Binder mutations against an XRE family transcriptional regulator, round by round

The target is an XRE family transcriptional regulator from an unclassified Halomonas.

Target sequence: MAEMERNEPKRRLISDAKELAKIRKITQAQMAEEMGVPHRTLEEWLQFRRMPKAPGTTLLQRWVDAHQGRTT
Starting binder, a 75-residue minibinder: SESEARAEALYESLVKQLEEVAENGGAEALDRIYEEMFDKLEDLPDDEQVEKLYKLFDKYKKLRRKAKAREAANQ

A model of the two together, with the target as the first chain:
Amino acid sequence: MAEMERNEPKRRLISDAKELAKIRKITQAQMAEEMGVPHRTLEEWLQFRRMPKAPGTTLLQRWVDAHQGRTT
Amino acid sequence: SESEARAEALYESLVKQLEEVAENGGAEALDRIYEEMFDKLEDLPDDEQVEKLYKLFDKYKKLRRKAKAREAANQ
Repeated sequence: MAEMERNEPKRRLISDAKELAKIRKITQAQMAEEMGVPHRTLEEWLQFRRMPKAPGTTLLQRWVDAHQGRTT
Repeated sequence: SESEARAEALYESLVKQLEEVAENGGAEALDRIYEEMFDKLEDLPDDEQVEKLYKLFDKYKKLRRKAKAREAANQ
């Protein structure tokens, strides 16, 4: 409960970003460019190998917020 | 404040490193050093990182654009 709960918002954020990228039909390289996150770092987040911390979480959250409305 | 001053000094130091790498190594080297910096920032706590991250990201993007333009001009 303790460690998983601290990471649950971050895992949901990553999942939301993955879904938005699928909807927009963009590559991980394009996601990274739009976010300002190093491409390799983003890949590790999307694979849940690493969890974002404050700097990365902020960029990821901003990107998700900008695209939370459906893009058609 | 002392916390704000330290964060600004850290930002200035990182920008100088980015500028040196951009001059000497081009866009690929810049991407590598930015990734290393990003990882180090991931270890720092608190909200003041957010503002400095935006500044650092903006600087990195500007330097990357310039490096890419130089590479294109050479080819």

Every structure and every verdict on binding below comes from computation; nothing here has been tested at the bench.

The first round makes two mutations in the binder, Tyr34 to Phe and Glu48 to Gly. Tyr34, on helix 2, hydrogen-bonds to the backbone of the target's Gly36 and packs against its Pro38. Glu48, on helix 3, has no steady contact with the target. Predicted binding is much stronger, so the double mutant becomes the current lead. Phe34 keeps the Pro38 packing and gives up the hydrogen bond, while Gly48 still touches nothing steadily. One plausible reading is that a purely nonpolar ring suits the spot beside Pro38, but the two mutations came together and neither can claim the gain.

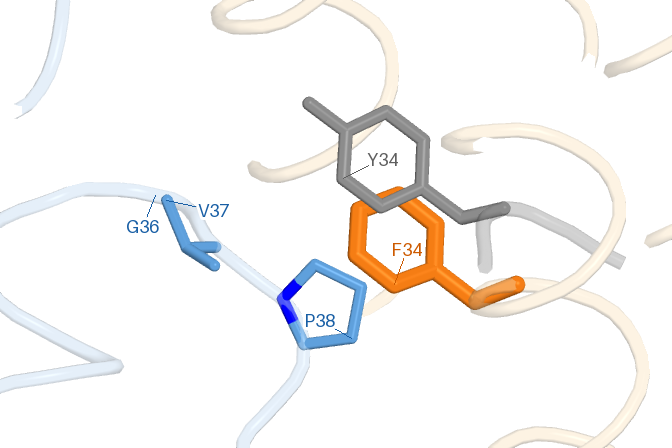
Close-up of Tyr34 to Phe, with the old side chain in gray, the new one in orange and the target's Gly36, Val37 and Pro38 in blue. These views use one predicted model apiece and draw its polar contacts as dashes; a bond that most other predictions lack is treated as absent in the text.

Next come Phe38 to Ala and Phe57 to Tyr. In the current lead, Phe38 on helix 2 packs against the target's Val37, Pro38, Thr41, Trp45 and Leu59, and Phe57 on helix 3 sits against Glu33 and Gly36. The pair is predicted to weaken binding severely, and the lead stays. The model can't place this variant reliably, so there are no new contacts to read. Ala38 is far smaller than Phe and probably leaves much of that nonpolar contact unfilled, though Tyr57 may share the blame.

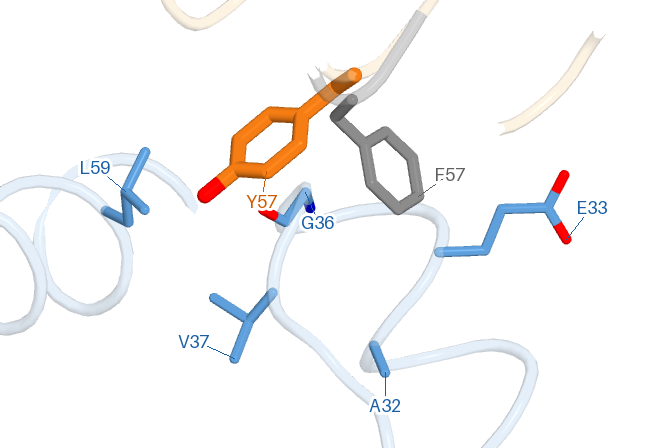
Close-up of Phe57 to Tyr, laid onto the earlier design's pose, with the target's Ala32, Glu33, Gly36, Val37 and Leu59.

Round three is a single mutation, Glu42 to Arg. Glu42 is on helix 2, where its side chain hydrogen-bonds to the backbone of the target's Lys53 and Gly56 and packs on Lys53 and Pro55. Predicted binding is far weaker, and the lead is unchanged. Arg42 now lies close to the target's Arg50, and the neighboring salt bridge from binder Asp43 to Lys53 disappears, although binder Leu53 picks up packing on Pro55. Repulsion between like charges is the likely problem.

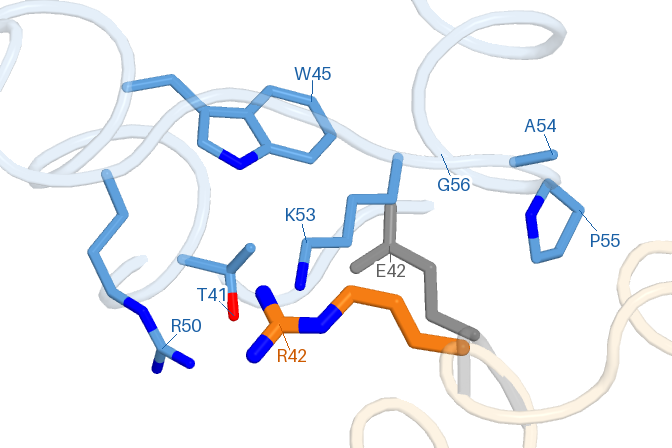
Close-up of Glu42 to Arg, with the target's Thr41, Trp45, Arg50, Lys53, Ala54, Pro55 and Gly56.

The fourth round pairs Glu35 to Phe with Phe38 to Leu, both on helix 2. Glu35 packs against the target's Pro38 and Arg40; Phe38 has the broad nonpolar contacts described above. This also comes out much worse in the predictions, and the lead holds. Again the pose is too uncertain to give contacts. Leu38 is nonpolar but smaller than Phe and not aromatic, which may cost packing, yet the round can't separate that from the effect of Phe35.

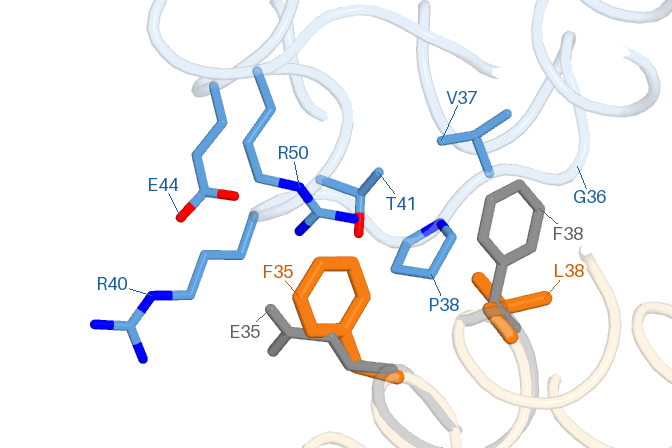
Close-up of Phe38 to Leu and Glu35 to Phe, laid onto the earlier design's pose, with the target's Gly36, Val37, Pro38, Arg40, Thr41, Glu44 and Arg50.

Glu35 to Met is tried alone, replacing a charged side chain that packs on the target's Pro38 and Arg40. Predicted binding is essentially unchanged, so the mutation is not carried forward. Met35 packs on the same two residues. It seems that the negative charge matters little here as long as the side chain can still cover them.

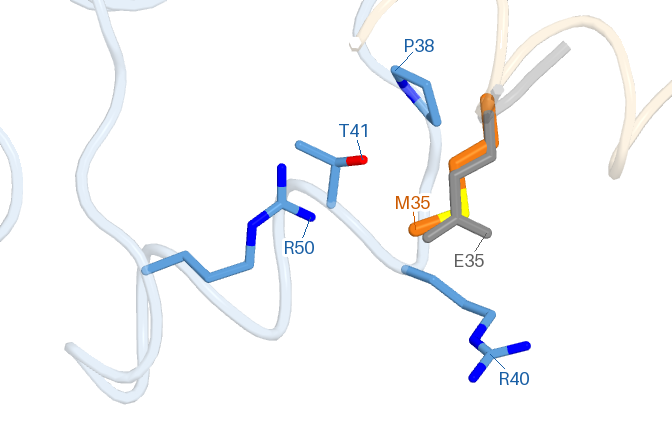
Close-up of Glu35 to Met, with the target's Pro38, Arg40, Thr41 and Arg50.

Round six combines Glu42 to Gly with Glu51 to Gln. Glu42 has its hydrogen bonds to the Lys53 and Gly56 backbone and its packing on Lys53 and Pro55; Glu51, on helix 3, has no steady contact. The pair is predicted to weaken binding, and the lead stays put. Gly42 only grazes Ala54 and Pro55, and Gln51 makes slight contact with Arg62. Binder Phe38 and Leu41 gain packing around Pro55, but the Asp43 salt bridge to Lys53 is lost, as is Val50's packing on Pro55 and Thr58. Glycine has no side chain to replace what Glu42 did, which probably accounts for part of the loss.

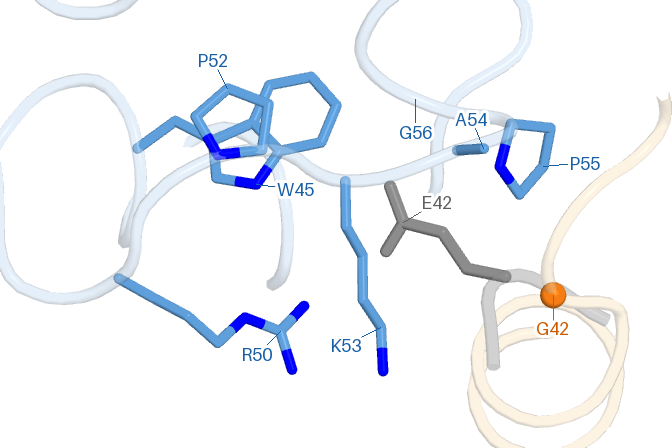
Close-up of Glu42 to Gly, with the target's Trp45, Arg50, Pro52, Lys53, Ala54, Pro55 and Gly56.

Glu42 to Asn comes with Phe57 to Leu. The first replaces the side chain that holds the Lys53 and Gly56 backbone; the second replaces the aromatic ring against Glu33 and Gly36. Binding is predicted to be far weaker, leaving the lead as it was. No dependable pose emerges, so the contacts explain nothing. Asn42 is polar but shorter and uncharged, and Leu57 lacks the ring; either change could be responsible.

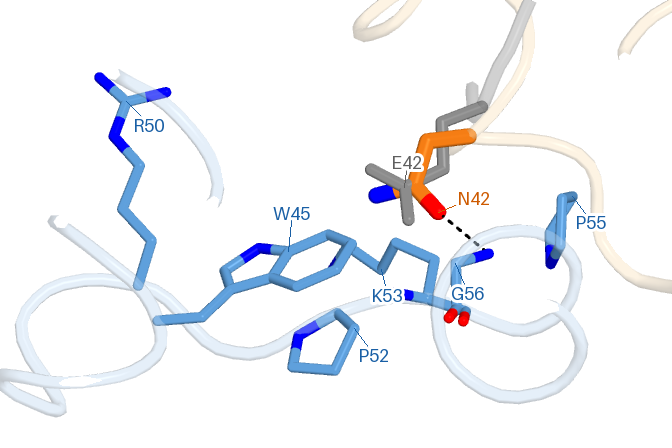
Close-up of Glu42 to Asn, with the target's Trp45, Arg50, Pro52, Lys53, Pro55 and Gly56.

Asp39 to Gln is the only mutation in the next round. Asp39, on helix 2, forms a salt bridge with the target's Arg50. The prediction shows no real change in binding, and the lead remains. Gln39 has only marginal contact with Arg50, being neutral and unable to form a salt bridge. This suggests that the Asp39 salt bridge adds little on balance.

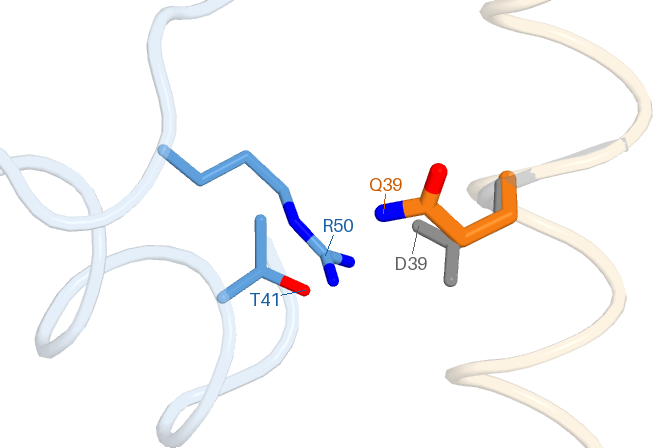
Close-up of Asp39 to Gln, with the target's Thr41 and Arg50.

Two helix 2 positions change in round nine: Phe38 to Val, at the broad contact with Val37, Pro38, Thr41, Trp45 and Leu59, and Glu42 to Phe, at the Lys53 and Gly56 backbone. Predicted binding drops a long way, and the lead is kept. The modelled pose is not trustworthy enough to list contacts. Val38 is smaller than Phe and Phe42 is uncharged, so both are suspects, and this round alone can't divide the cost between them.

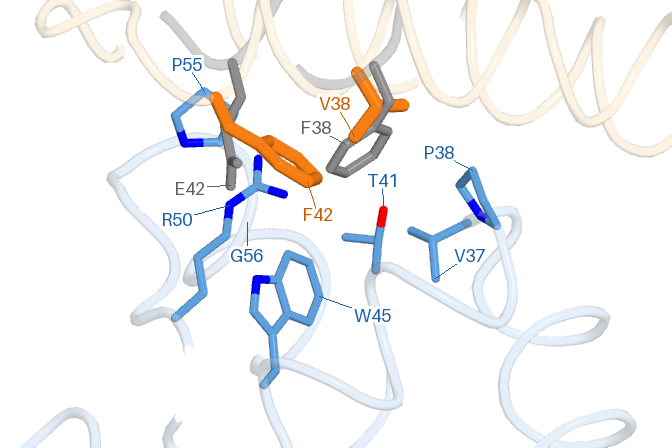
Close-up of Glu42 to Phe and Phe38 to Val, with the target's Val37, Pro38, Thr41, Trp45, Arg50, Pro55 and Gly56.

Now Glu42 to Phe is made without the change at position 38, so Phe38 keeps its place and only the hydrogen-bonding side chain near Lys53, Pro55 and Gly56 is replaced. By itself this is predicted to weaken binding severely, and the lead doesn't move. There is still no reliable pose. Phe has no side-chain group that can hydrogen-bond to the backbone, which is the likely difficulty. It also means that Val38 can't be judged from the previous round.

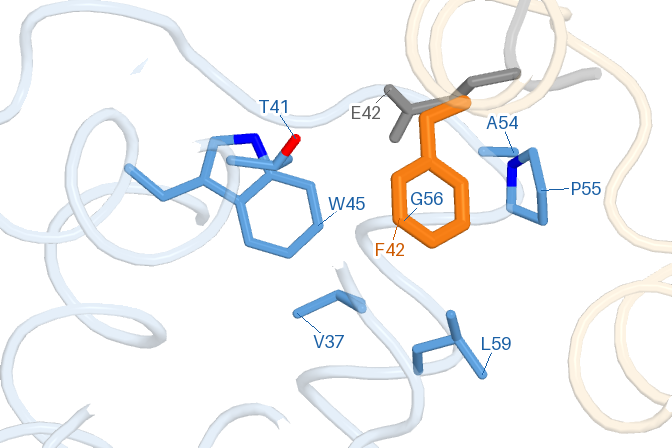
Close-up of Glu42 to Phe, with the target's Val37, Thr41, Trp45, Ala54, Pro55, Gly56 and Leu59.

Round eleven brings Gln17 to Glu and Glu35 to His. Gln17, on helix 1, has no steady contact with the target, while Glu35 packs on Pro38 and Arg40. Predicted binding is stronger, and this version becomes the current lead. His35 keeps both packing partners, adds Thr41 and hydrogen-bonds to the target's Glu44; elsewhere, binder Tyr54 gains a hydrogen bond to Arg62. Glu17 still touches nothing steadily. A polar ring that can both pack and hydrogen-bond is a reasonable explanation, though Glu17 was not tested separately.

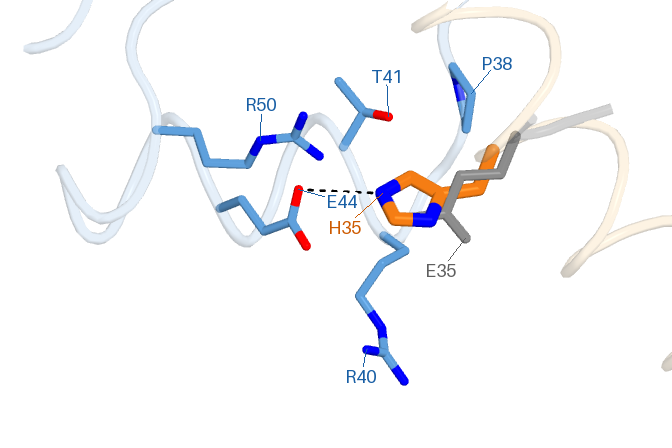
Close-up of Glu35 to His, with the target's Pro38, Arg40, Thr41, Glu44 and Arg50.

Phe34 to Leu and Phe57 to Trp are made together. Phe34 packs on the target's Pro38, and Phe57 on Glu33 and Gly36. The predictions put the pair level with the lead, which therefore stays. Leu34 still packs on Pro38, and Trp57 keeps its two contacts and adds Val37, while His35 loses its packing on Pro38. Both new side chains are bulky and nonpolar enough to cover these surfaces, which may be why little changes overall.

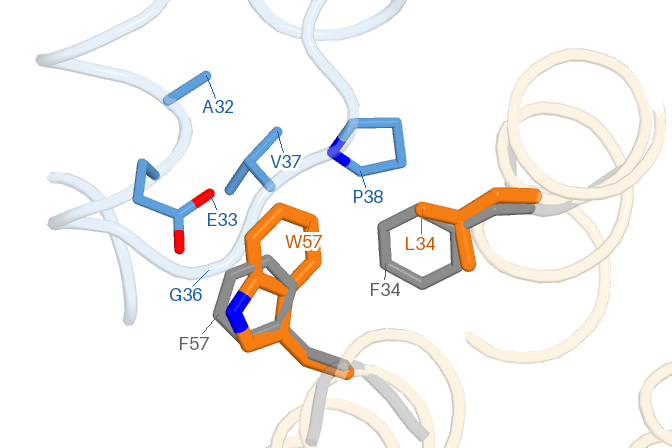
Close-up of Phe57 to Trp and Phe34 to Leu, with the target's Ala32, Glu33, Gly36, Val37 and Pro38.

Lys52 to Arg, on helix 3, swaps one positively charged residue for another at a position with no steady target contact. It is predicted to strengthen binding, and it becomes the current lead. Arg52 makes no steady contact either; the one listed gain is that binder Phe34 now also packs on Val37. The contacts don't really explain the improvement.

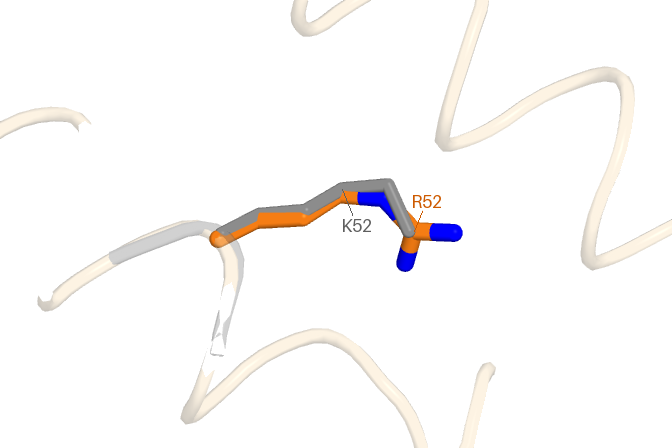
Close-up of Lys52 to Arg, where no target residue is close enough to be drawn.

Round fourteen is Val50 to Asp. Val50, on helix 3, packs on the target's Pro55 and Thr58. Predicted binding is much weaker, and the lead stands. Asp50 has no steady contact, and the whole pose shifts. A few hydrogen bonds form elsewhere, including His35 to Thr41 and Tyr54 to Thr58, but Phe38 loses Leu59 and His35 loses Glu44. Putting a charge where a nonpolar side chain had packed is the probable cause.

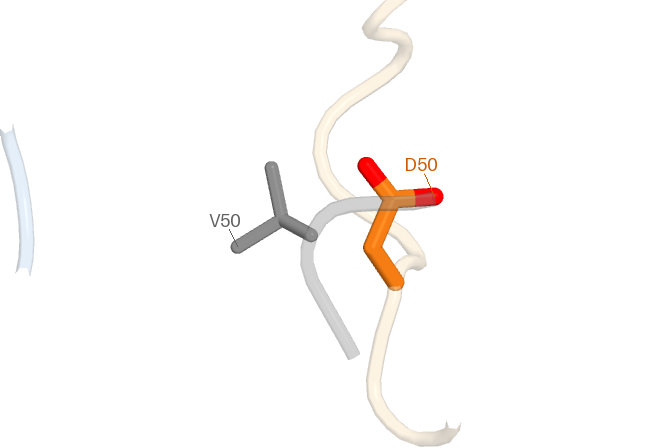
Close-up of Val50 to Asp, with the old binder laid onto the new pose and no target residue close enough to be drawn.

Glu23 to Lys and Tyr54 to Gln follow. Glu23, on helix 1, has no steady contact; Tyr54, on helix 3, packs on the target's Leu59 and hydrogen-bonds to Arg62. Predicted binding is about the same, so the lead is retained. Gln54 still packs on Leu59 but loses the Arg62 hydrogen bond, and Val50 adds packing on Leu59. The remaining cover over Leu59 may make up for that loss, though Lys23 could also have an effect.

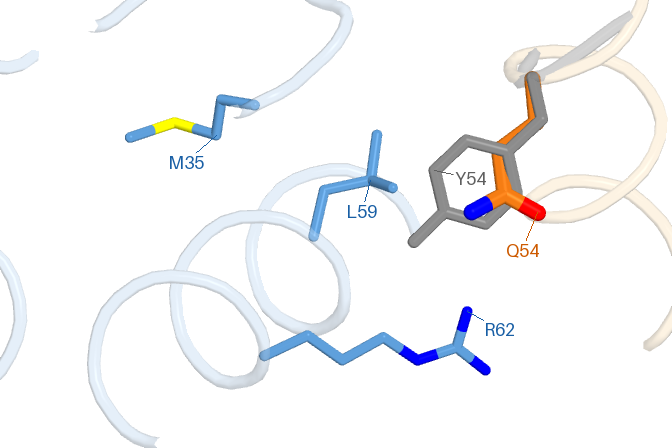
Close-up of Tyr54 to Gln, with the target's Met35, Leu59 and Arg62.

Glu42 to Asp is a conservative change at the position that holds the Lys53 and Gly56 backbone. Even so, binding is predicted to be weaker, and the lead survives. Asp42 keeps both hydrogen bonds and its packing on Lys53 but no longer packs on Pro55. Phe34 also loses Val37, and Tyr54 loses its hydrogen bond to Arg62. Asp has the same charge but a shorter side chain, so reach is the likely issue.

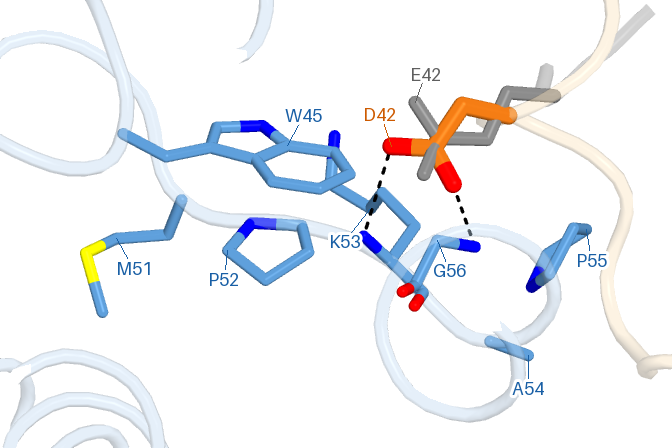
Close-up of Glu42 to Asp, with the target's Trp45, Met51, Pro52, Lys53, Ala54, Pro55 and Gly56.

Round seventeen sets Glu42 to Trp beside Tyr54 to Ser, replacing the backbone-binding side chain and the ring that packs on Leu59. The pair is predicted to bind far more weakly, and the lead is not replaced. Trp42 packs on Pro55 and Gly56 but makes none of Glu42's hydrogen bonds, and Ser54 hardly reaches Leu59. Phe38 loses Leu59 and His35 loses Glu44. Bulk at position 42 apparently doesn't compensate for the lost polar contacts, though small Ser54 may add to the damage.

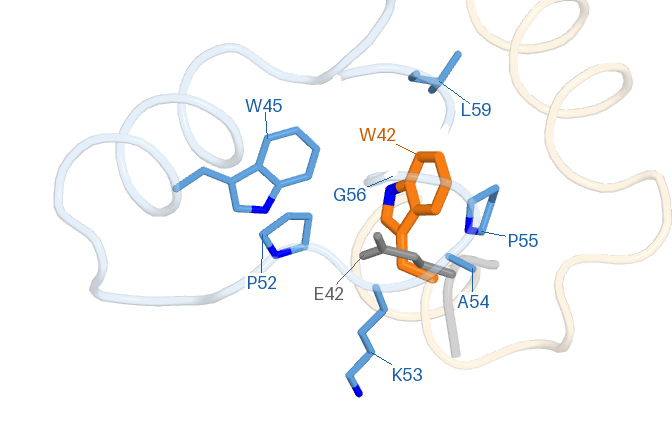
Close-up of Glu42 to Trp, with the target's Trp45, Pro52, Lys53, Ala54, Pro55, Gly56 and Leu59.

The next pair is Asp39 to Tyr and Lys61 to Arg. Asp39 has its salt bridge to the target's Arg50, and Lys61, on helix 3, packs on Glu33. Predicted binding falls sharply, and the lead remains. Oddly, the new residues look busy: Tyr39 packs on Thr41 and Arg50 and hydrogen-bonds to Glu44 and Trp45, while Arg61 forms a salt bridge with Glu33. Against that, Phe34 loses Val37 and His35 loses Pro38. The contacts don't account for so large a drop.

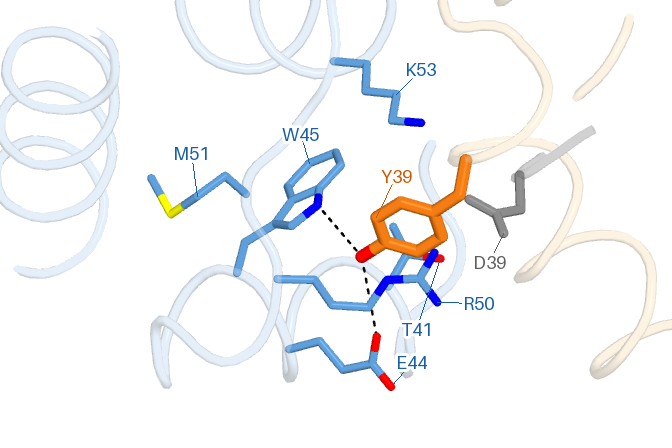
Close-up of Asp39 to Tyr, with the target's Thr41, Glu44, Trp45, Arg50, Met51 and Lys53.

Phe34 to Tyr is combined with Val50 to Pro. Phe34 packs on the target's Val37 and Pro38, and Val50 on Pro55 and Thr58. Predicted binding is much weaker, and the lead is unchanged. Tyr34 hydrogen-bonds to the Gly36 backbone but loses its packing, Pro50 merely brushes Thr58, and His35 loses Arg40, Thr41 and Glu44. Proline tends to disrupt a helix, so Pro50 is a strong suspect, but the effect of Tyr34 can't be separated out.

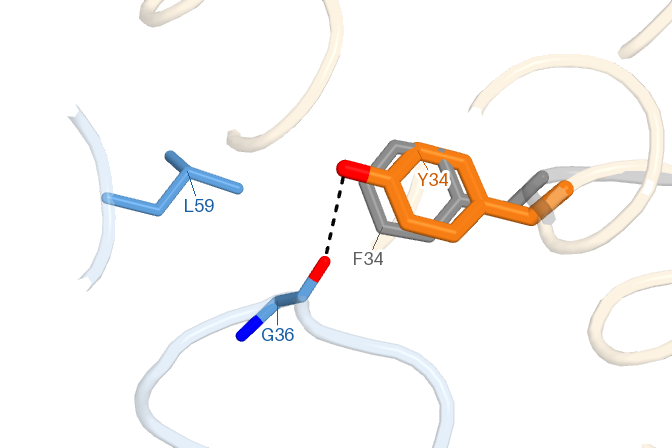
Close-up of Phe34 to Tyr, with the old binder laid onto the new pose and the target's Gly36 and Leu59.

The best design overall is therefore the lead set by Lys52 to Arg. It also carries Tyr34 to Phe, Glu48 to Gly, Gln17 to Glu and Glu35 to His, and its predicted binding is much stronger than the starting binder's.

Final binder: SESEARAEALYESLVKELEEVAENGGAEALDRIFHEMFDKLEDLPDDGQVERLYKLFDKYKKLRRKAKAREAANQ

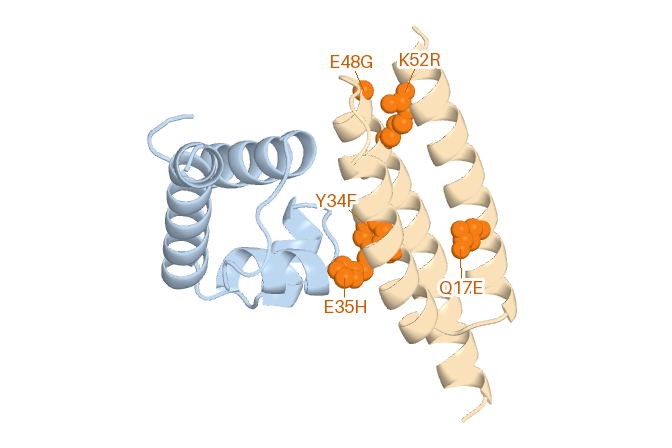
The whole final complex, with the target in pale blue, the binder in pale orange and the side chains that differ from the start as orange spheres.

What does this target want from a binder? The predictions favor a nonpolar helix 2 face against the target's Val37, Pro38, Trp45 and Leu59. Phe38 is its broadest contact, and Ala, Leu and Val there all appear in much weaker designs, though always with a second mutation. At position 34 a nonpolar side chain looks best: Phe arrived with a large gain, and Leu held level alongside Trp57.

Position 42 gives the clearest lesson. It wants Glu, with both its negative charge and its length, to hold the Lys53 and Gly56 backbone. Arg and Phe are far worse on their own, Asp is worse, and Gly, Asn and Trp all sit in weaker pairs. Next to it, Asp43 pairs with Lys53, a contact that vanished in two of the weaker designs but was never mutated directly.

Position 35 suits a side chain that can lie over Pro38 and Arg40. Met matches Glu, and His, which also reaches Glu44, came with a gain shared with Glu17. Position 50 should stay nonpolar: Asp is far worse alone, and Pro is best avoided in that helix. At position 57 an aromatic ring is a sensible default, since Trp was tolerated, while the Tyr and Leu results are clouded by their partners.

Some positions are more forgiving. Gln can replace Asp39 at no predicted cost, and Gln54 was tolerated alongside Lys23. Finally, Arg52 helps in the predictions without touching the target, a reminder that listed contacts don't explain everything.